Scientist: The target is DNA-3-methyladenine glycosylase II, a DNA repair enzyme from Bacillaceae. Its sequence, possibly a single domain, is: MNEGDKQLFKTIIPKAPFDFKKIVKRISSRKNNNVLIDEKNLSLQRIVTIDSQPMLLYVTFQGDINHPLLKVHIPTNTSQFQHEKLLQFVRHMFSTECDLLKCYDSLSSSPYLKPLIHQFYGLRLVAEPDLFETIVKLMIYQQINTTFAAELFNRLITLTAEEVEVEGNCLPIFPSPESIARLSYDQLRRISFNQRKAEYVIDFAQSIVMGKINLDHFWKLTDEEIVHILSNVRGIGKWTIECTLLFGMGRLNILPAGDIALRKVIKTVWGLKQPPSEKDVEKLGLDWSPYKSYASYYLWCSAK

The starting design is a 66-residue minibinder: SLLEEGLNIEDSDDFSEFYNKVKAEGKRLGKEEIAKKVIDMAYLVYSDGRPPEEIEELKRLIEELQ

The predicted pose of the binder on its target:
Amino acid sequence: MNEGDKQLFKTIIPKAPFDFKKIVKRISSRKNNNVLIDEKNLSLQRIVTIDSQPMLLYVTFQGDINHPLLKVHIPTNTSQFQHEKLLQFVRHMFSTECDLLKCYDSLSSSPYLKPLIHQFYGLRLVAEPDLFETIVKLMIYQQINTTFAAELFNRLITLTAEEVEVEGNCLPIFPSPESIARLSYDQLRRISFNQRKAEYVIDFAQSIVMGKINLDHFWKLTDEEIVHILSNVRGIGKWTIECTLLFGMGRLNILPAGDIALRKVIKTVWGLKQPPSEKDVEKLGLDWSPYKSYASYYLWCSAK
Amino acid sequence: SLLEEGLNIEDSDDFSEFYNKVKAEGKRLGKEEIAKKVIDMAYLVYSDGRPPEEIEELKRLIEELQ
Repeated sequence: MNEGDKQLFKTIIPKAPFDFKKIVKRISSRKNNNVLIDEKNLSLQRIVTIDSQPMLLYVTFQGDINHPLLKVHIPTNTSQFQHEKLLQFVRHMFSTECDLLKCYDSLSSSPYLKPLIHQFYGLRLVAEPDLFETIVKLMIYQQINTTFAAELFNRLITLTAEEVEVEGNCLPIFPSPESIARLSYDQLRRISFNQRKAEYVIDFAQSIVMGKINLDHFWKLTDEEIVHILSNVRGIGKWTIECTLLFGMGRLNILPAGDIALRKVIKTVWGLKQPPSEKDVEKLGLDWSPYKSYASYYLWCSAK
Repeated sequence: SLLEEGLNIEDSDDFSEFYNKVKAEGKRLGKEEIAKKVIDMAYLVYSDGRPPEEIEELKRLIEELQ
């Protein structure tokens, strides 16, 4: 950026503690092609869609964990409504409004979670800005390791070959429901999706294009109503629904108790001889309410 | 051996171990592209239930990797 190109920023003051360094390191480890992280300068860039228009989401951090400040880049020639939507996406993605100290007060009664709270102090849940991207990503991630899943996710982005240049930045974008709905199963199989995942992803996109599922309406629904709708979608099971509520919608009290990685980490942290059953994990989680999501998240983070 | 491991993969935990071993072996041998093909084909064979010609192709790829 040269000196003649002054950037306009809006500020968000996240609730403290807020450790943006831990946050972007966590996002960077996902290795998704549609997100650009500068860990040295503590910035994140990606493309989001507002009113069918691609827009650069560009965020940088100032301050410290106890006095955090996020600067949100305001693109030129955008409306006040678009600015407000960008700020809303940032608040959602980084969970800036969650009272994490209250969460810690509640969870610290557990001798097993208290060390994790110290280890991950100020690390925020990271949500996706888009439910379509969230659900498709979860379908890709089903039943395979996260490294291979990230590769398949990136191949999908590359296959659609859609990039957007905004203010000198050229970033891949996650394909729209329309772009995915036009693909054939063979196109996904050629990038090594198995037949079932190819069907799940394309058929889901087609259902959205046809208006059979309206993801934007989910923000007005109860969790029970969302579960009911998604349970009728082929390829979406309990785990995917729970992770959608947690990582897509930012719900604070979700425990994917059947998740195999979570059950394995609980075995380790509790010093158990065998991984606990889903039912055993549900029992443990009764004490974590109403902050099951942060308990789940920190347990997953400790597996690394 | 990789051939025996590739033929016995039946769940996601076993695939993850196979994935890591093949990737490490490909890097060690300077055969990363062949290792990628082995991983991709093994995933499809493991998860889709595959016809004999695809199983033979996986065997050929594993032999090419060593």

Where does it sit?

Colleague: Its second and third helices lie against a site that includes the target's Gln143 to Asn145 loop, the helix bearing Phe148 and Arg155, and the Ser192 to Asn194 loop. All structures and binding outcomes here are computed, not measured.

Scientist: Binder Asp40 forms a salt bridge with target Arg155 and a hydrogen bond with Ser192, while binder Asp48 touches target Asn194 and Gln195. So if I introduce Asp40→Leu and Asp48→Glu, does binding go down?

Colleague: Yes, predicted binding drops sharply, and no reliable complex emerges. Leucine cannot make either of Asp40's polar bonds, a likely cause, though the other edit may contribute.

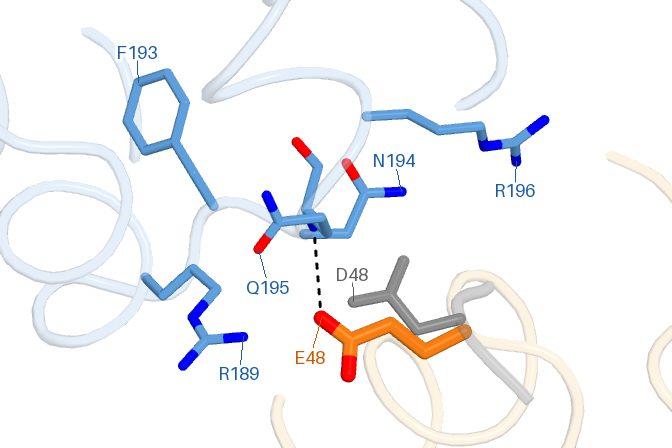
Asp48→Glu, with the old side chain gray, the new one orange, and target residues including Arg189, Asn194 and Gln195 blue. Only one of the repeated predictions is pictured each time, with dashes for its possible hydrogen bonds; the text counts only contacts that most of the models share.

Scientist: Binder Ser12 rests against target Gln143. Any binding benefit from Ser12→Asn?

Colleague: Yes, a predicted benefit, making this the parent. Asn12 lies against target Ile144 and hydrogen-bonds to the backbone of Asn145, probably thanks to its longer reach. Binder Ser16 also gains a bond to Asn145, while binder Asp48 loses some packing.

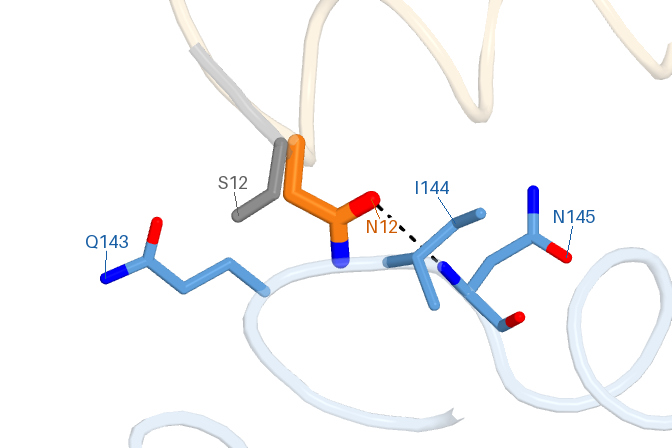
Ser12→Asn beside target Gln143, Ile144 and Asn145.

Scientist: Binder Phe15 meets target Phe148, and binder Leu44 covers target Ser192 and Asn194. Is the variant with Phe15→Asp and Leu44→Ala a stronger binder?

Colleague: No, it's predicted to be far weaker, with no dependable placement. A charge beside an aromatic ring and a shortened leucine could each undo nonpolar packing.

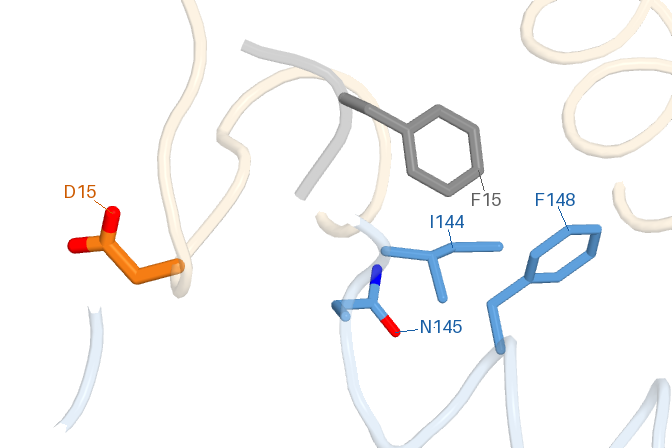
Phe15→Asp laid onto the parent's pose, near target Ile144, Asn145 and Phe148.

Scientist: Binder Ser47 hydrogen-bonds to target Asn194. With Ser47→His, plus Phe15→Met opposite target Phe148, is the design a weaker or stronger partner?

Colleague: Much weaker, it appears, and the prediction finds no convincing fit. Methionine may be a poor substitute for a flat ring, or histidine may crowd the loop.

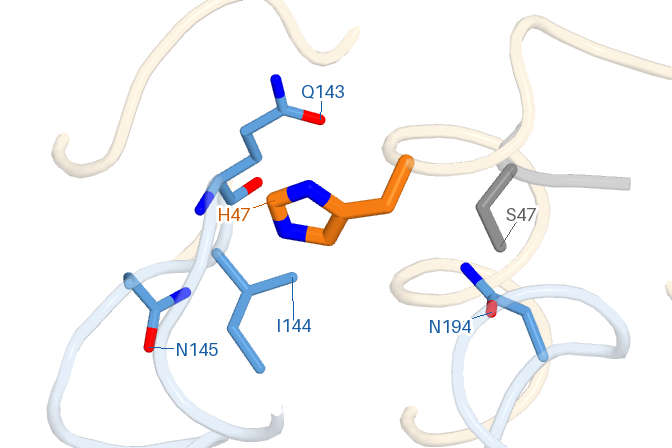
Ser47→His with target Gln143, Ile144, Asn145 and Asn194.

Scientist: Binder Lys23 has no stable target contact, and binder Ile39 touches target Phe148. If I introduce Lys23→Arg and Ile39→Val, does binding go down?

Colleague: No, predicted binding holds about steady, so the parent stays. Arg23 forms a salt bridge with target Glu151, but Val39 loses Phe148, and binder Asp40 sits near Glu151's like charge. The gain and losses may cancel.

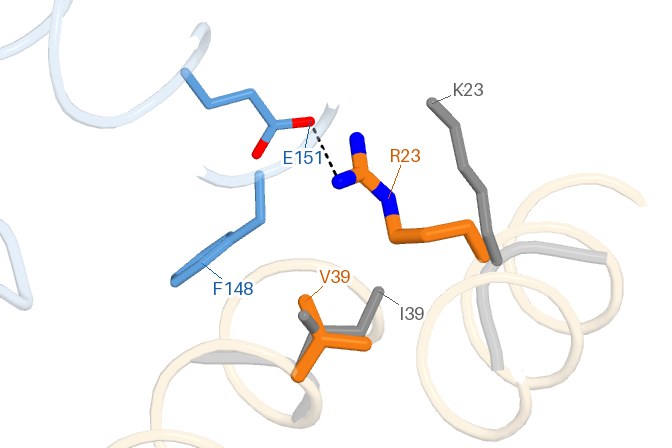
Lys23→Arg and Ile39→Val with target Phe148 and Glu151.

Scientist: Binder Leu44 and Ser47 both touch target Asn194. Any benefit from Leu44→Ile with Ser47→Leu?

Colleague: None. The pair is a large predicted liability. Ile44 loses target Ser192, and Leu47 touches target Gln143 and Asn194 without serine's hydrogen bond. Binder Tyr43 and Tyr46 gain contacts, but those apparently cannot make up for the losses.

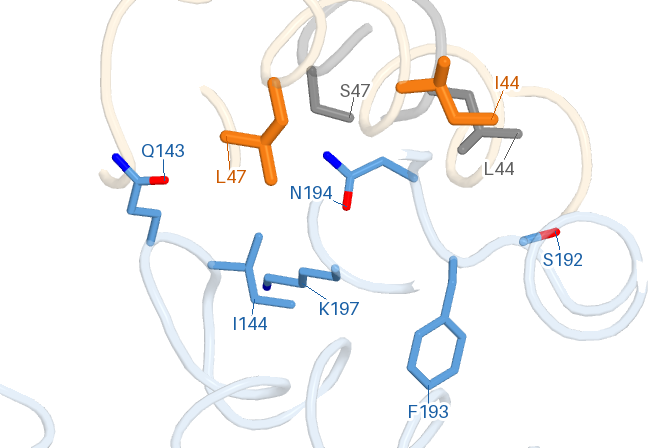
Ser47→Leu and Leu44→Ile with target residues including Gln143, Ser192 and Asn194.

Scientist: Back to the binder ring against target Phe148. Is the Phe15→Tyr variant a stronger binder?

Colleague: No, it's modelled as far weaker. Tyr15 still meets Phe148, so the contacts don't explain it. Perhaps the added hydroxyl is costly to bury.

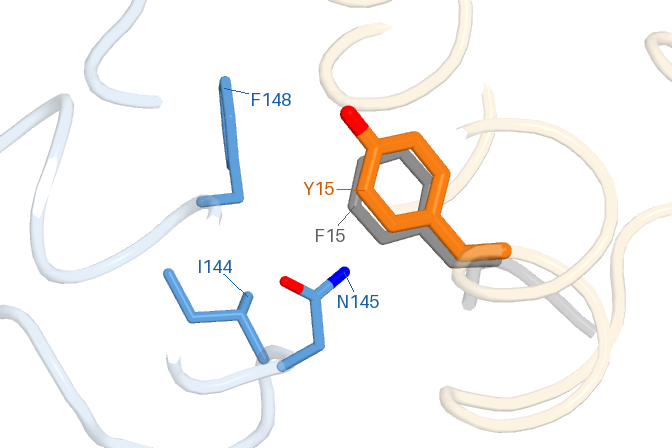
Phe15→Tyr beside target Ile144, Asn145 and Phe148.

Scientist: Binder Asp13 pairs with target Lys264, and binder Leu44 lies on the Ser192 loop. Do Asp13→Glu and Leu44→Glu make a weaker or stronger partner?

Colleague: Far weaker in the prediction, with no trustworthy arrangement. A charge may suit leucine's packing site poorly, or the longer acid at 13 may misalign the salt bridge.

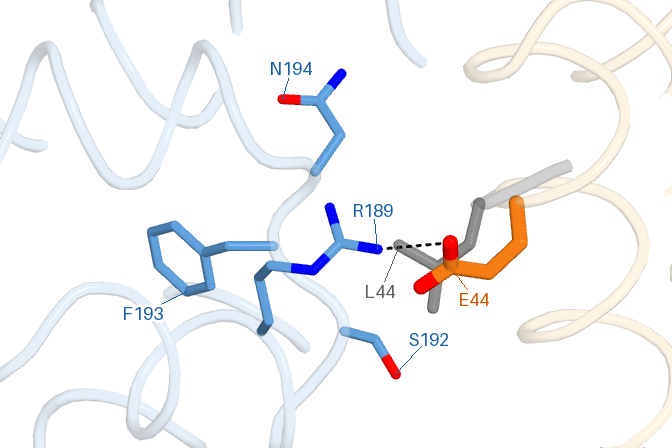
Leu44→Glu with target Arg189, Ser192, Phe193 and Asn194.

Scientist: So if I introduce Phe15→Gly alone, opposite target Phe148, does binding go down?

Colleague: Yes, computed binding falls steeply, and the binder's position becomes uncertain. Glycine removes the ring and may loosen the helix. Together with the tyrosine result, that suggests this spot needs a large, wholly nonpolar side chain.

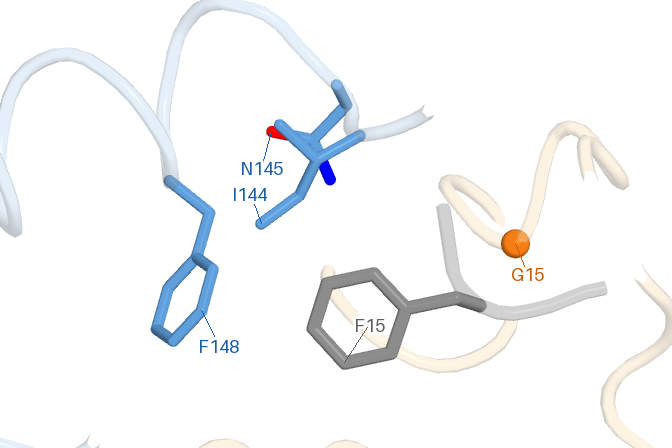
Phe15→Gly laid onto the parent's pose, near target Ile144, Asn145 and Phe148.

Scientist: Binder Tyr43 touches target Ile144, Phe148 and Asn194, hydrogen-bonding to the last. Any benefit from Tyr43→Ser?

Colleague: None. It's a major predicted liability, leaving no well-defined complex. Tyrosine spans both target loops and the helix, and serine is probably too short to do so.

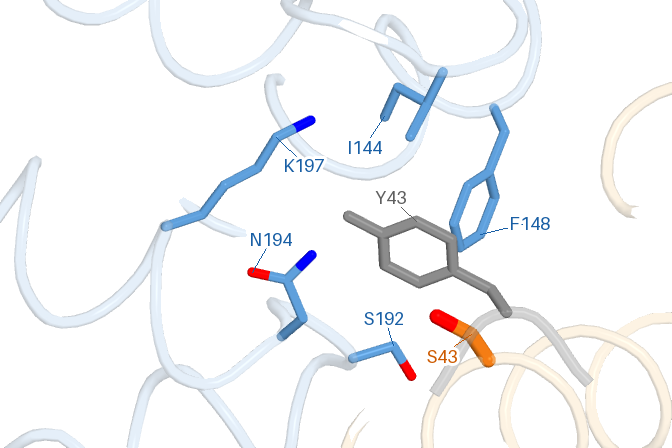
Tyr43→Ser with target residues including Ile144, Phe148 and Asn194.

Scientist: Binder Tyr19 lies against target Thr147 and Phe148 and hydrogen-bonds to Glu151. Is Tyr19→Trp, with Leu44→Asp facing target Ser192 and Asn194, a stronger binder?

Colleague: No, it's expected to be much weaker, and it docks in no reliable way. Tryptophan's bulk and missing hydroxyl could be responsible, as could a charge replacing leucine.

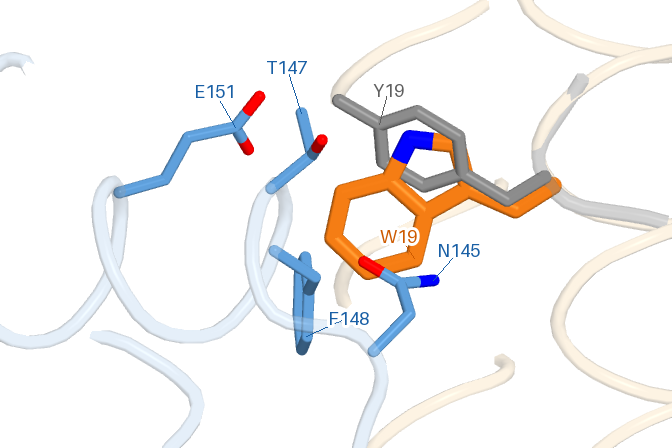
Tyr19→Trp laid onto the parent's pose, near target Asn145, Thr147, Phe148 and Glu151.

Scientist: Binder Asn12 and Asp48 bond to the target backbone at Asn145 and Gln195, respectively. Do Asn12→Asp and Asp48→Asn give a weaker or stronger partner?

Colleague: Far weaker, by prediction. Asn48 keeps its bond, whereas Asp12 loses both the bond and target Ile144, touching Gln143 instead. That points toward position 12, since aspartate lacks the amide's hydrogen-bond donor, but losing the charge at 48 could also matter.

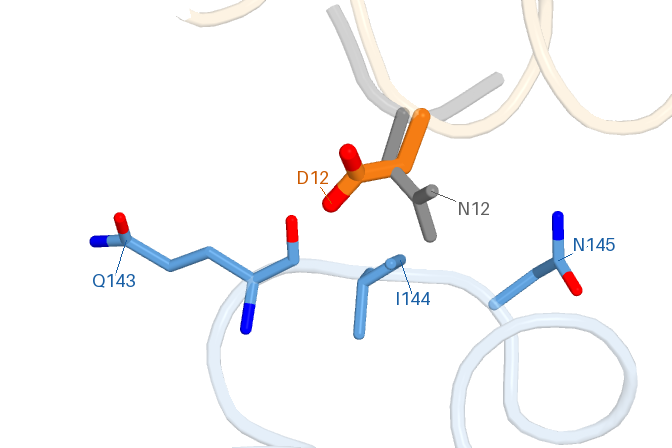
Asn12→Asp beside target Gln143, Ile144 and Asn145.

Scientist: Binder Tyr19 and Ile39 both touch target Phe148. If I introduce Tyr19→Leu and Ile39→Val, does binding go down?

Colleague: Yes, predicted binding drops a long way. Leu19 only grazes target Asn145, Val39 keeps Phe148, and binder Asp48 loses its backbone bond. Valine was tolerated alongside Arg23, so the missing tyrosine is the likelier cause.

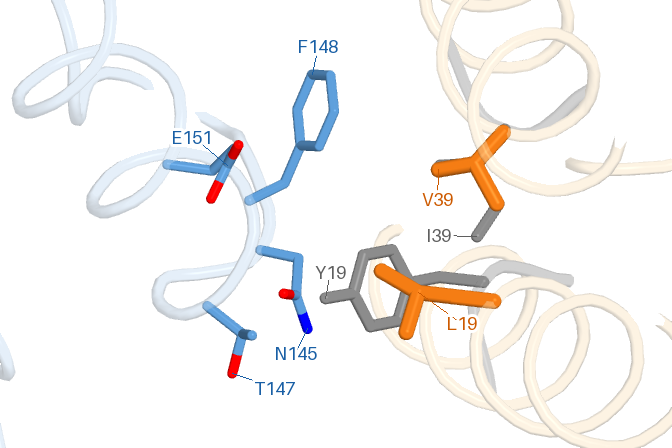
Tyr19→Leu and Ile39→Val with target Asn145, Thr147, Phe148 and Glu151.

Scientist: Binder Asn20 and Tyr46 make no consistent target contact. Any benefit from Asn20→Asp and Tyr46→Trp?

Colleague: Yes, a predicted benefit, and both join Asn12 in the parent. Trp46 reaches target Ile144, while Asp20 gains no contact. The larger ring plausibly extends the nonpolar interface, though neither edit is seen alone.

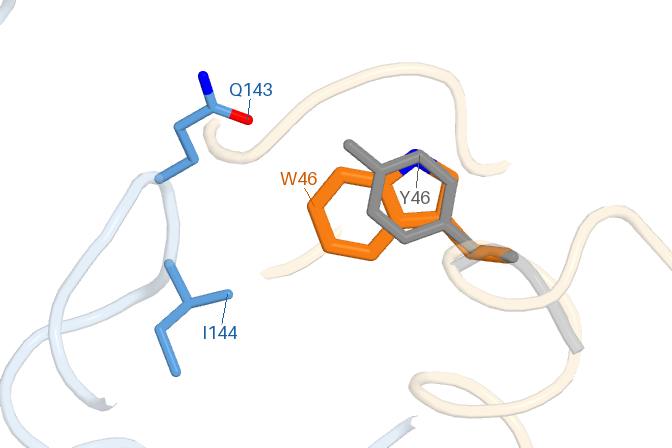
Tyr46→Trp beside target Gln143 and Ile144.

Scientist: Binder Leu29 and Lys37 also lack a regular partner on the target. Is the variant with Leu29→Glu and Lys37→Arg a stronger binder?

Colleague: No, it's predicted to be weaker. Neither new residue engages the target, so contacts offer no explanation.

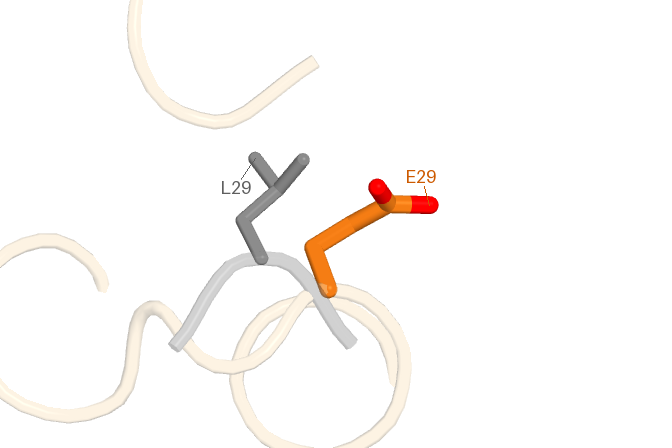
Leu29→Glu, with no target residue near enough to draw.

Scientist: Binder Glu25 and Leu65 have no lasting target contact either. Do Glu25→Leu and Leu65→Phe make a weaker or stronger partner?

Colleague: Stronger, it appears from the prediction, and both are kept. Again there is no new contact to explain it. They might improve the binder's own packing.

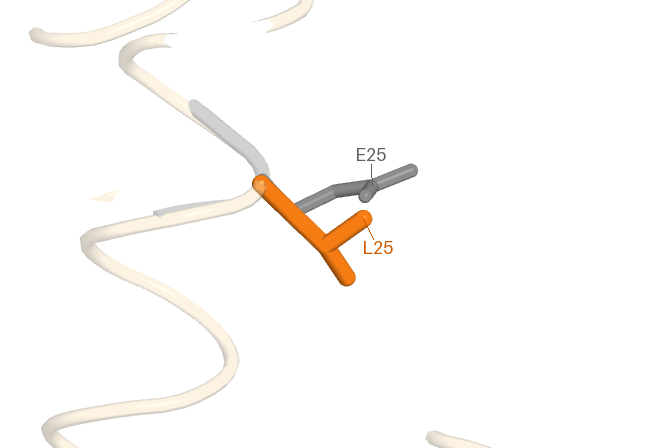
Glu25→Leu, with no target residue close enough to show.

Scientist: Which design comes out best overall?

Colleague: The one carrying Ser12→Asn, Asn20→Asp, Glu25→Leu, Tyr46→Trp and Leu65→Phe. Its interface is confidently modelled, and its predicted binding is far better than the starting design's: SLLEEGLNIEDNDDFSEFYDKVKALGKRLGKEEIAKKVIDMAYLVWSDGRPPEEIEELKRLIEEFQ

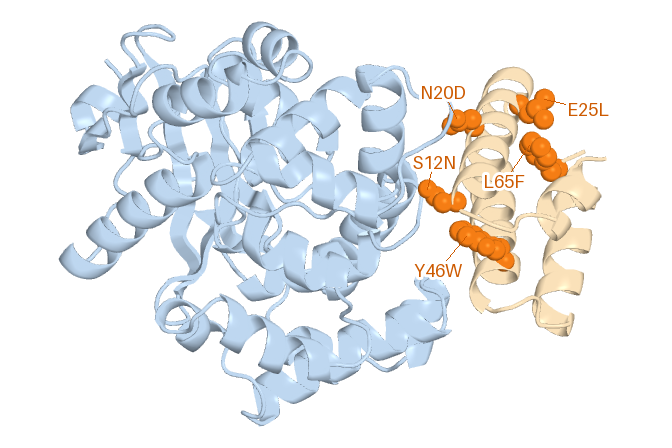
The final complex, with the target pale blue, the binder pale orange, and side chains that differ from the start as orange spheres.

Scientist: So what does this target want from a binder?

Colleague: The predictions favor a largely aromatic cover over target Phe148 and Ile144, made of binder Phe15, Tyr19, Ile39, Tyr43 and Trp46. Single edits support Phe15 and Tyr43 most directly, along with an amide at 12 that reaches the target's Asn145 backbone.

Around that core, the favored design sets binder acids Asp13, Asp40 and Asp48 against target Lys264, Arg155 and Arg189, respectively, with binder Glu54 also pairing with Arg189. It keeps leucine at 44 and a small hydrogen-bonding serine at 47 against target Asn194. The case for these rests on contacts and paired edits, so it is less certain.

The predictions argue against removing the ring at 15 or adding a hydroxyl to it, and against shrinking Tyr43. More tentatively, they disfavor replacing Tyr19 or Asp40, putting an acid at 12 or 44, and adding bulk at 47.